# Mutating an antibody Fv against a sugar metabolism regulator

The starting design was an antibody Fv that had no well-defined place on its target, a sugar metabolism transcriptional regulator from Pseudomonadota. Nothing here was made or tested in a lab, so every structure and binding effect is a prediction.

Target sequence: MILSELTGYLAEHGRVALKDLSYRFDASPDALRGMLATLERKGRIRRVEGGAACAATCSKCDPDAMETYEWLGQARPDADPSP

Starting Fv: VH: QVQLVQSGAEVKKPGSSVKVSCKASGYTVSDDQIHWVRQAPGQGLEWIGYILDFVDHREYNQKFKDKATITADESTNTAYMELSSLRSEDTAVYYCARWSFYDSYWGQGTLVTVSS VL: DIQMTQSPSTLSASVGDRVTITCSASSSVEKLHWYQQKPGKAPKLLIYTASNLQSGVPARFSGSGSGTEFTLTISSLQPDDFATYYCHQRDGSSSTFGQGTKVEVK

Co-folded model of the target and the binder:
């Protein structure tokens, strides 16, 4: 199930940009937002605001590139994801 | 074991529509992307789009966004693709597929023939 | 959209030959896959992510390349290998296949 794979990836990496998740899972940002909303509703992650707060001087920031999610469960943030 | 079994061949007139089914077994159809691909006779593979039914999300190749409608029904574990306003150029074998990181499962294909 | 161009479009070969098929992309691709298709059948995955051999695929198949240039190699062609081969890339919003390379009996 793609949702369980997404959960595992977030737990392993702690904080991940939406764009990196889209690349990893071959899913559009909108599809991922739907899945992430489920995880957020369950209290497993939170959205970290980054787009508009990129900087007052950054007029070219891509909000989707800055959209980031943080894992709120009990996982080691620096765990090595060895095979 | 994952299997995708498609509905049988269809012969249609120009201007009509067709709905091709893709019944999944070995997993729940809404739990992953289901892709649709067509192959005109003697031609290559052309991607149409996918559905991720778990989140009610669809992506379409721009070429097909006004031609194809992809849906799924979890109660029957079946995905569907409806093609509207059929033309002779739409004659092709249509496949459903589930793609993962390291594996791919395809239906057997459904021939849709559009002729006057 | 990324365009994928395979070379050659048709290749005549004999059993035992080394066969090489190339795939060129219009822009950089990281997740390129290779499929085999026989008449009347769905495509079958051979190589995923440029160089990883799918389970159950004979070791005579190999893939290489990165960026915009990728290669599928059959080290010693067998009778079962006469088929059409496609390269394939996708991301979350689109998917593109090469036009295909038919490998036929010389």
């Amino acid at each position: 199930m793609i949702l369980s794979e997404l959960t595992g990836y977030l737990a392993e990496h702690g904080r991940v940009a939406l764009k990196d998740l889209s690349y990893r899972f071959d899913a559009s940002p909108d599809a991922l937002r739907g899945m992430l909303a489920t995880l957020e509703r369950k209290g497993r992650i939170r959205r970290v605001e980054g787009g508009a707060a990129c900087a007052a001087t950054c007029s070219k920031c891509d909000p989707d590139a800055m959209e980031t999610y943080e894992w709120l469960g009990q996982a080691r943030p620096d765990a090595d994801p060895s095979p | 074991q994952v299997q995708l079994v498609q509905s049988g061949a269809e012969v249609k007139k120009p201007g009509s529509s067709v709905k091709v089914s893709c019944k999944a077994s070995g997993y729940t159809v809404s739990d992953d992307q289901i892709h649709w691909v067509r192959q005109a006779p003697g031609q290559g593979l052309e991607w149409i789009g996918y559905i991720l039914d778990f989140v009610d999300h669809r992506e379409y190749n721009q070429k097909f966004k006004d031609k194809a409608t992809i849906t799924a029904d979890e109660s029957t574990n079946t995905a569907y693709m409806e093609l509207s306003s059929l033309r002779s150029e739409d004659t092709a074998v249509y496949y459903c597929a589930r793609w993962s990181f390291y594996d791919s499962y395809w239906g057997q294909g459904t021939l849709v023939t559009v002729s006057s | 959209d990324i365009q994928m161009t395979q070379s050659p479009s048709t290749l005549s070969a004999s059993v035992g030959d080394r066969v090489t098929i190339t795939c060129s992309a219009s822009s950089s691709v990281e997740k390129l896959h290779w499929y085999q298709q026989k008449p009347g059948k769905a495509p079958k995955l051979l190589i995923y992510t440029a160089s990883n051999l799918q389970s159950g695929v004979p070791a005579r198949f190999s893939g290489s390349g990165s960026g915009t240039e990728f290669t599928l190699t059959i080290s010693s062609l067998q009778p079962d290998d006469f088929a059409t081969y496609y390269c394939h890339q996708r991301d979350g919003s689109s998917s593109t296949f090469g036009q295909g390379t038919k490998v036929e009996v010389k």

Residues are numbered sequentially along each chain, without an antibody numbering scheme.

## Heavy-chain Y50F + light-chain E30D

The first trial removed the hydroxyl from heavy-chain Tyr50 in CDR-H2 and shortened light-chain Glu30 in CDR-L1. Neither had contacts that could be assigned. In this variant, predicted recognition of the target was poorer than in the starting design. Its placement was still uncertain, leaving no structural explanation, and both mutations were dropped.

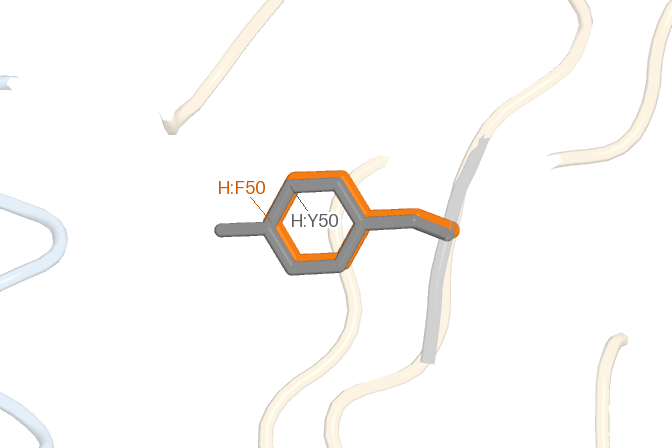
Heavy-chain Y50F, with the old binder laid onto the new pose: old side chains are gray, new ones orange and target residues blue, though none is near enough to draw here. Each close-up shows one of several predicted models, with close polar atoms joined by dashes; the text counts only contacts that most of the models share.

## Heavy-chain E59Q + light-chain D91E

This pair neutralized heavy-chain Glu59 in CDR-H2 and lengthened light-chain Asp91 in CDR-L3, again without known contacts. Once it was adopted, the Fv was predicted to bind more loosely. The pose remained unsettled and neither mutation could be singled out, so the starting design stayed the current lead.

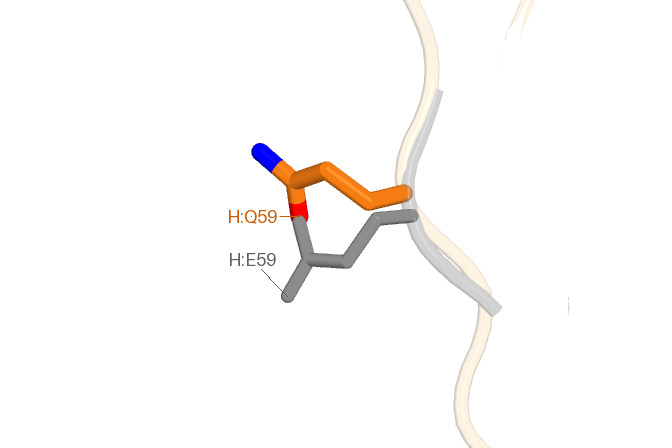
Heavy-chain E59Q, with the old binder laid onto the new pose and no target residue close enough to draw.

## Heavy-chain F54I + F101R

Two phenylalanines with no assignable partners were replaced, Phe54 in CDR-H2 by a branched aliphatic residue and Phe101 in CDR-H3 by a positive one. The computed result was a large improvement, and the variant became the current lead.

A defined pose emerged. Ile54 rested against the target's helical Leu3, a natural hydrophobic pairing, while Arg101 lay near the target's Arg24, an awkward meeting of like charges. The first looked more helpful, but this trial could not separate them.

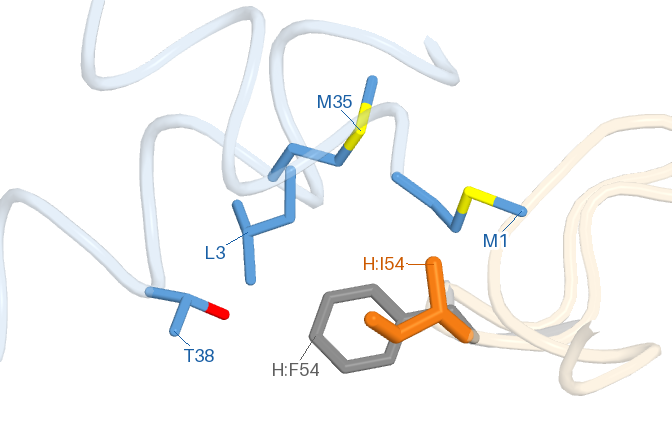
Heavy-chain F54I, with target residues Met1, Leu3, Met35 and Thr38.

## Light-chain D91E

Asp91 now grazed the target's Asp26, and its mutation to glutamate was tried alone. With D91E, predicted binding came out far weaker than for the current lead. The Fv no longer had a reliable pose. A longer side chain may have pushed its negative charge toward Asp26, so close to another carboxylate that the fit suffered. Asp91 stayed.

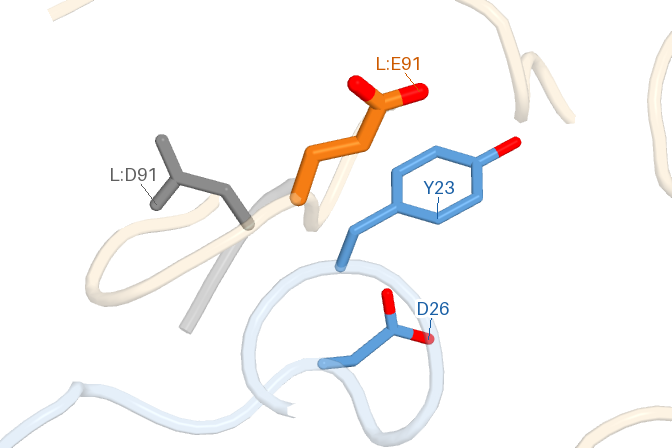
Light-chain D91E, with target residues Tyr23 and Asp26.

## Heavy-chain Y27L

Tyr27 in CDR-H1 leaned on Met1, the target's first residue. In the Y27L variant, modelled recognition was poorer than in the current lead. Leu27 made no lasting contact with the target, perhaps because it lacked the reach and broad face of tyrosine. The mutation was discarded.

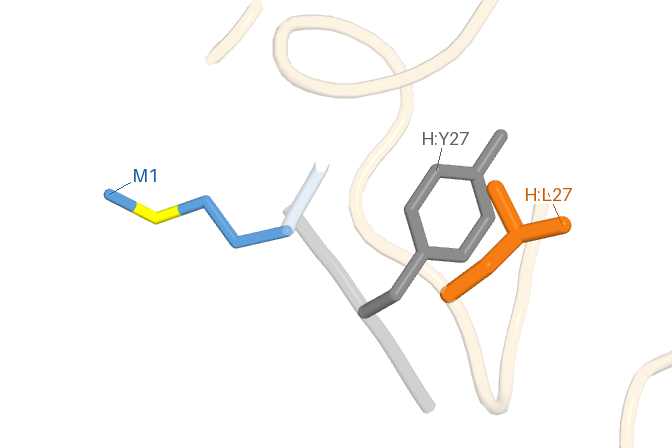
Heavy-chain Y27L, with target residue Met1.

## Light-chain G92N

Gly92 in CDR-L3 formed a backbone-to-backbone hydrogen bond with Ser28, in a loop of the target. Once asparagine took its place, the Fv was expected to bind much more loosely. The pose became uncertain. Where two backbones meet there may be little room for a side chain, and glycine was retained.

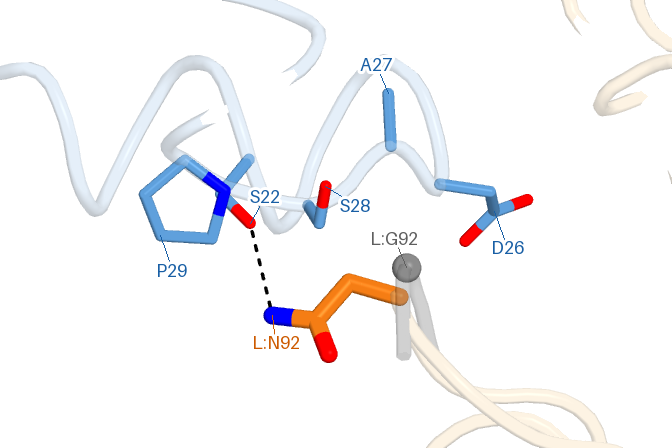
Light-chain G92N, with target residues Ser22, Asp26, Ala27, Ser28 and Pro29.

## Heavy-chain I54V

This mutation trimmed one carbon from Ile54, the partner of the target's Leu3. The prediction was a regression from the current lead. Val54 had no consistent target contact, and heavy-chain Tyr50 also lost its hydrogen bond to the backbone of the target's Ser28. Valine was probably too short to hold this part of CDR-H2 against the target, so isoleucine remained.

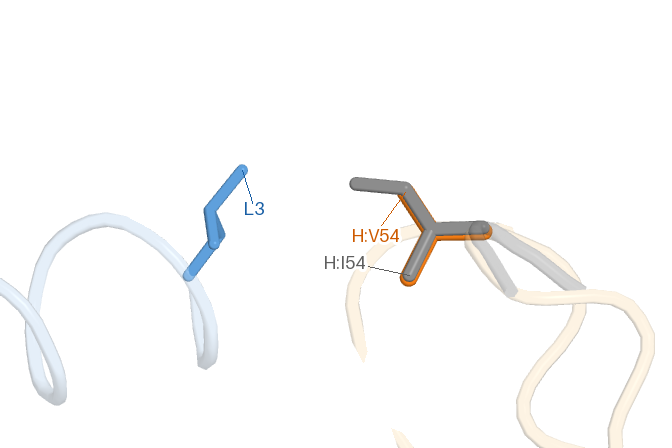
Heavy-chain I54V, with target residue Leu3.

## Heavy-chain Y27F

Here the residue lying against the target's Met1 kept its ring and gave up only its hydroxyl. With Y27F, computed binding came out far weaker than for the current lead. Phe27, like leucine, failed to stay in touch with the target. An aromatic ring alone was apparently insufficient, although the contacts did not explain why the loss was so large. Tyr27 was kept.

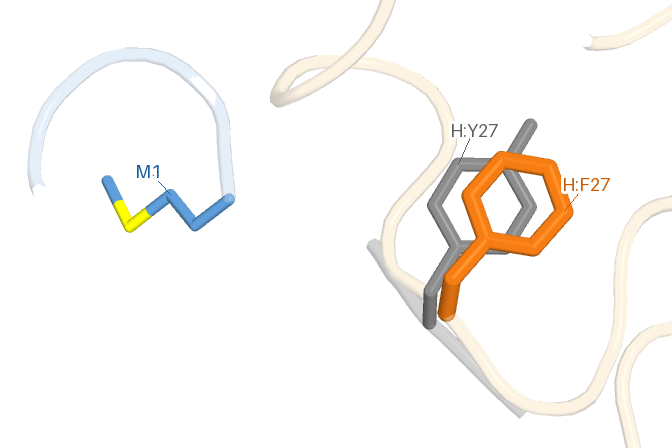
Heavy-chain Y27F, with target residue Met1.

## Heavy-chain Y50W

Tyr50, which hydrogen-bonded to the backbone of the target's Ser28, was exchanged for the larger tryptophan. Predicted recognition in this variant was poorer than in the current lead.

Trp50 settled against the target's Ala31, and heavy-chain Leu52 picked up the target's Ile2. But the tyrosine's bond to Ser28 was gone, as was the one from light-chain Gly92. The added packing seemingly could not pay for two hydrogen bonds, and the mutation was dropped.

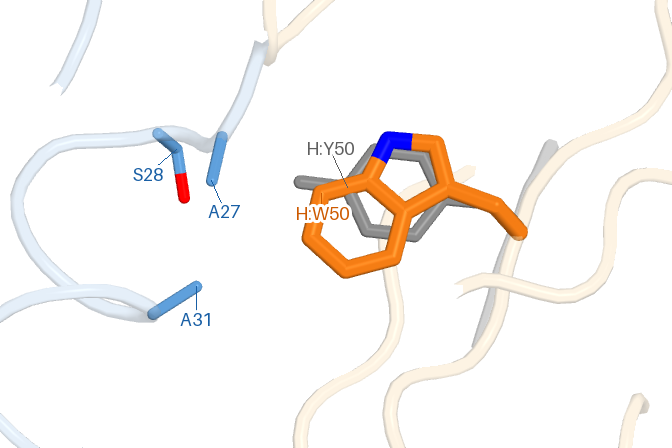
Heavy-chain Y50W, with target residues Ala27, Ser28 and Ala31.

## Light-chain E30G

Glu30 lay against the target's helical Tyr23, and this mutation removed its side chain entirely. Once E30G was adopted, the Fv was predicted to bind more tightly, making this the current lead.

The backbone of Gly30 hydrogen-bonded to Tyr23, and heavy-chain Leu52 gained contact with the target's Ile2. Glycine may have let CDR-L1 approach more closely. Shedding a negative charge in the neighborhood of the target's Asp26 could also have helped.

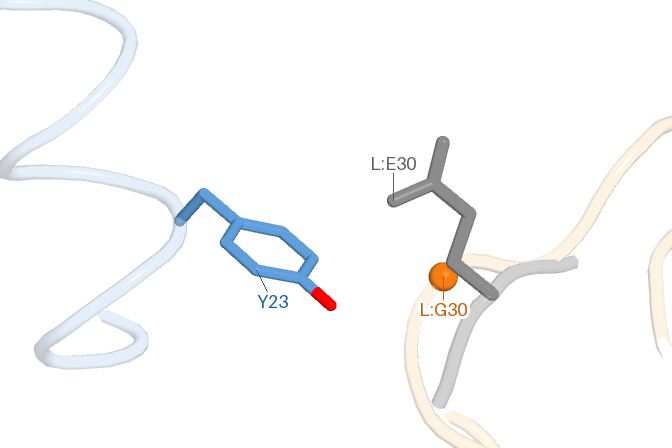
Light-chain E30G, with target residue Tyr23.

## Heavy-chain Y27I

Tyr27, still against the target's Met1, was next replaced by isoleucine. The modelled result was a regression from the current lead. Ile27 found no stable partner, and two light-chain hydrogen bonds disappeared: Gly30 to the target's Tyr23, and Lys31 to the backbone of its Arg24. Such distant losses suggested that tyrosine helped set the angle of the whole Fv. It was retained again.

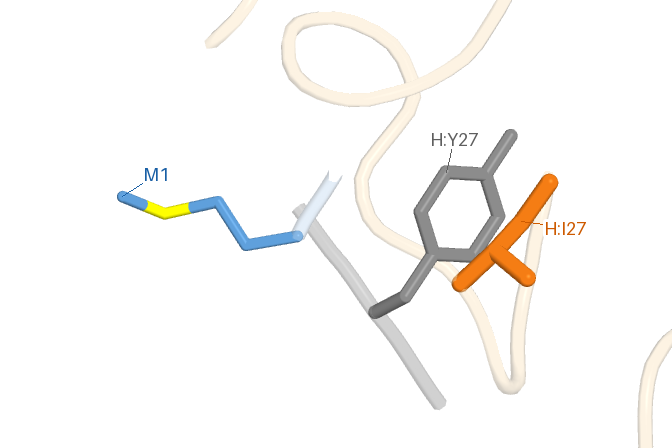
Heavy-chain Y27I, with target residue Met1.

## Heavy-chain H57L + light-chain K31W

Two well-connected polar residues became hydrophobic. Heavy-chain His57 in CDR-H2 had hydrogen-bonded to the target's Ser28 and touched its Asp30 and Ala31. Light-chain Lys31 in CDR-L1 had hydrogen-bonded to the backbones of the target's Tyr23 and Arg24, lain against Tyr23 and Asp26, and formed a salt bridge with Asp26.

With both mutations, predicted binding came out far weaker than for the current lead. No dependable pose survived. Leucine has no side-chain hydrogen bonding and tryptophan has no charge, so either could have been responsible. Neither was kept.

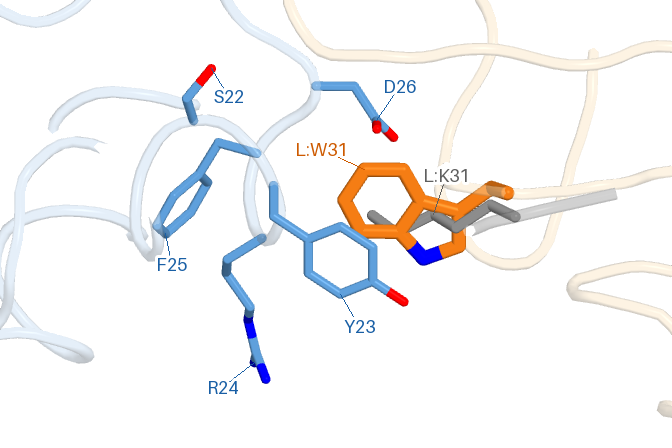
Light-chain K31W, with the variant laid onto the earlier design's pose and target residues Ser22, Tyr23, Arg24, Phe25 and Asp26.

## Heavy-chain R101G

Arg101 sat near the like charge of the target's Arg24, and glycine stripped its side chain away. In this variant, predicted recognition was about equal to that of the current lead, which kept its arginine.

Gly101 made no persistent target contact. Arginine thus seemed to add little on balance, implying that the earlier gain came from Ile54, from removing Phe101, or both.

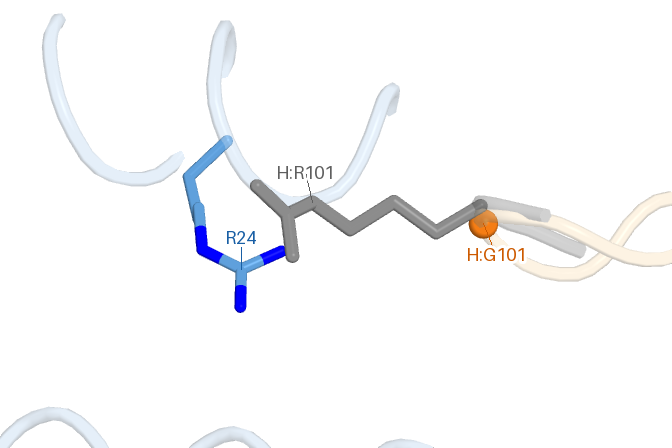
Heavy-chain R101G, with target residue Arg24.

## Heavy-chain Q33L

Gln33 in CDR-H1 hydrogen-bonded to the backbone of the target's Asp26, a bond that a leucine side chain cannot make. Once Q33L was adopted, the Fv was expected to bind more tightly, and it became the current lead.

Leu33 only brushed the target's Ile2, Asp26 and Ala27. Packing was also lost between heavy-chain Tyr27 and target Met1, heavy-chain Leu52 and target Ile2, and light-chain Arg90 and target Asp26. These contacts did not explain the gain, though leucine may be cheaper to bury than glutamine.

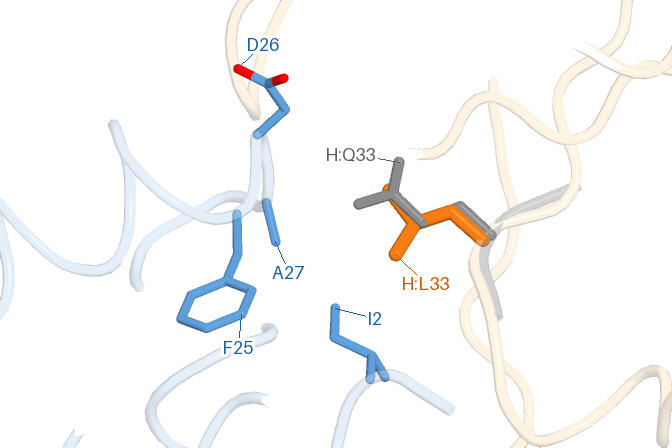
Heavy-chain Q33L, with target residues Ile2, Phe25, Asp26 and Ala27.

## Light-chain G92A

This mutation added just a methyl group to Gly92, the backbone partner of the target's Ser28. The computed outcome was a large regression from the current lead.

Ala92 preserved the hydrogen bond and touched the target's Ala27, while heavy-chain Val55 gained contact with its Ala31. Nothing there accounted for the drop. Since asparagine also fared badly, the position may need glycine's small size or backbone freedom. Glycine stayed.

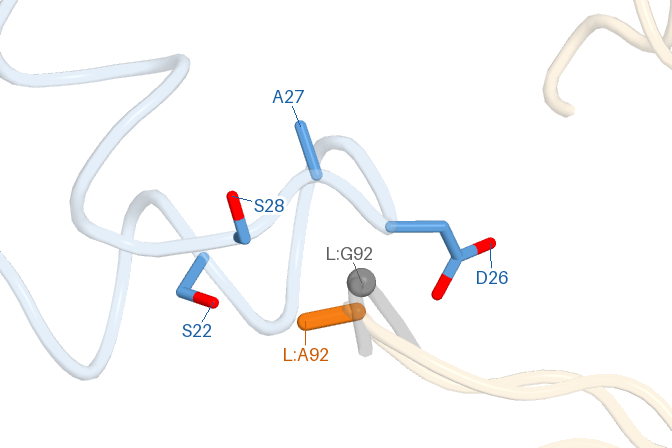
Light-chain G92A, with target residues Ser22, Asp26, Ala27 and Ser28.

## The final design

The best design carried heavy-chain Q33L + F54I + F101R and light-chain E30G. It was predicted to bind far better than the start, with a confidently modelled interface.

Final Fv: VH: QVQLVQSGAEVKKPGSSVKVSCKASGYTVSDDLIHWVRQAPGQGLEWIGYILDIVDHREYNQKFKDKATITADESTNTAYMELSSLRSEDTAVYYCARWSRYDSYWGQGTLVTVSS VL: DIQMTQSPSTLSASVGDRVTITCSASSSVGKLHWYQQKPGKAPKLLIYTASNLQSGVPARFSGSGSGTEFTLTISSLQPDDFATYYCHQRDGSSSTFGQGTKVEVK

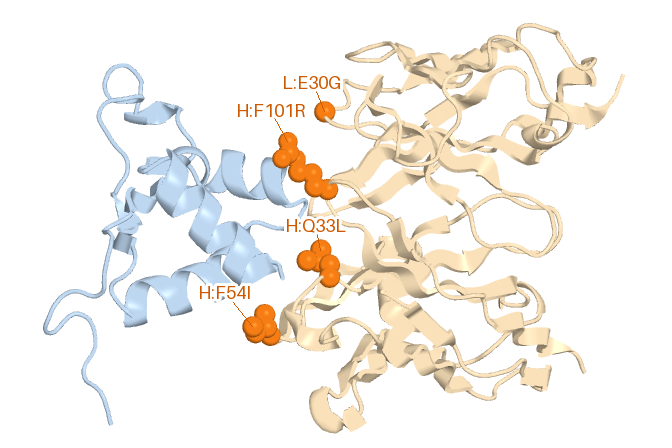
The final complex, with the target pale blue, the binder pale orange and side chains that differ from the start as orange spheres.

## What this target wants

The predictions favored polar partners for the target's Asp26–Ser28 loop. In the final model, Asp26 formed salt bridges with light-chain Lys31 and Arg90, and Lys31 also held the target's Tyr23. Ser28 hydrogen-bonded with heavy-chain Tyr50, His57 and Glu59 and with the backbone of light-chain Gly92.

The target's helices were met largely by aliphatic side chains: heavy-chain Ile54 on Leu3, Leu52 on Met35, and Val55 on Gly34 and Met35. At the target's N-terminus, heavy-chain Asp31 lay against Met1 and, along with Asp32, hydrogen-bonded to the backbone of Ile2. Several of these positions were never varied, so their importance is inferred from the model.

The predictions also favored glycine at light-chain 30, leucine at heavy-chain 33 and tyrosine at heavy-chain 27, although none had a prominent contact in the final model. Heavy-chain 101 accepted arginine or glycine. They disfavored a side chain at light-chain 92, a longer acid at light-chain 91, valine at heavy-chain 54, tryptophan at heavy-chain 50, and making heavy-chain His57 and light-chain Lys31 hydrophobic together.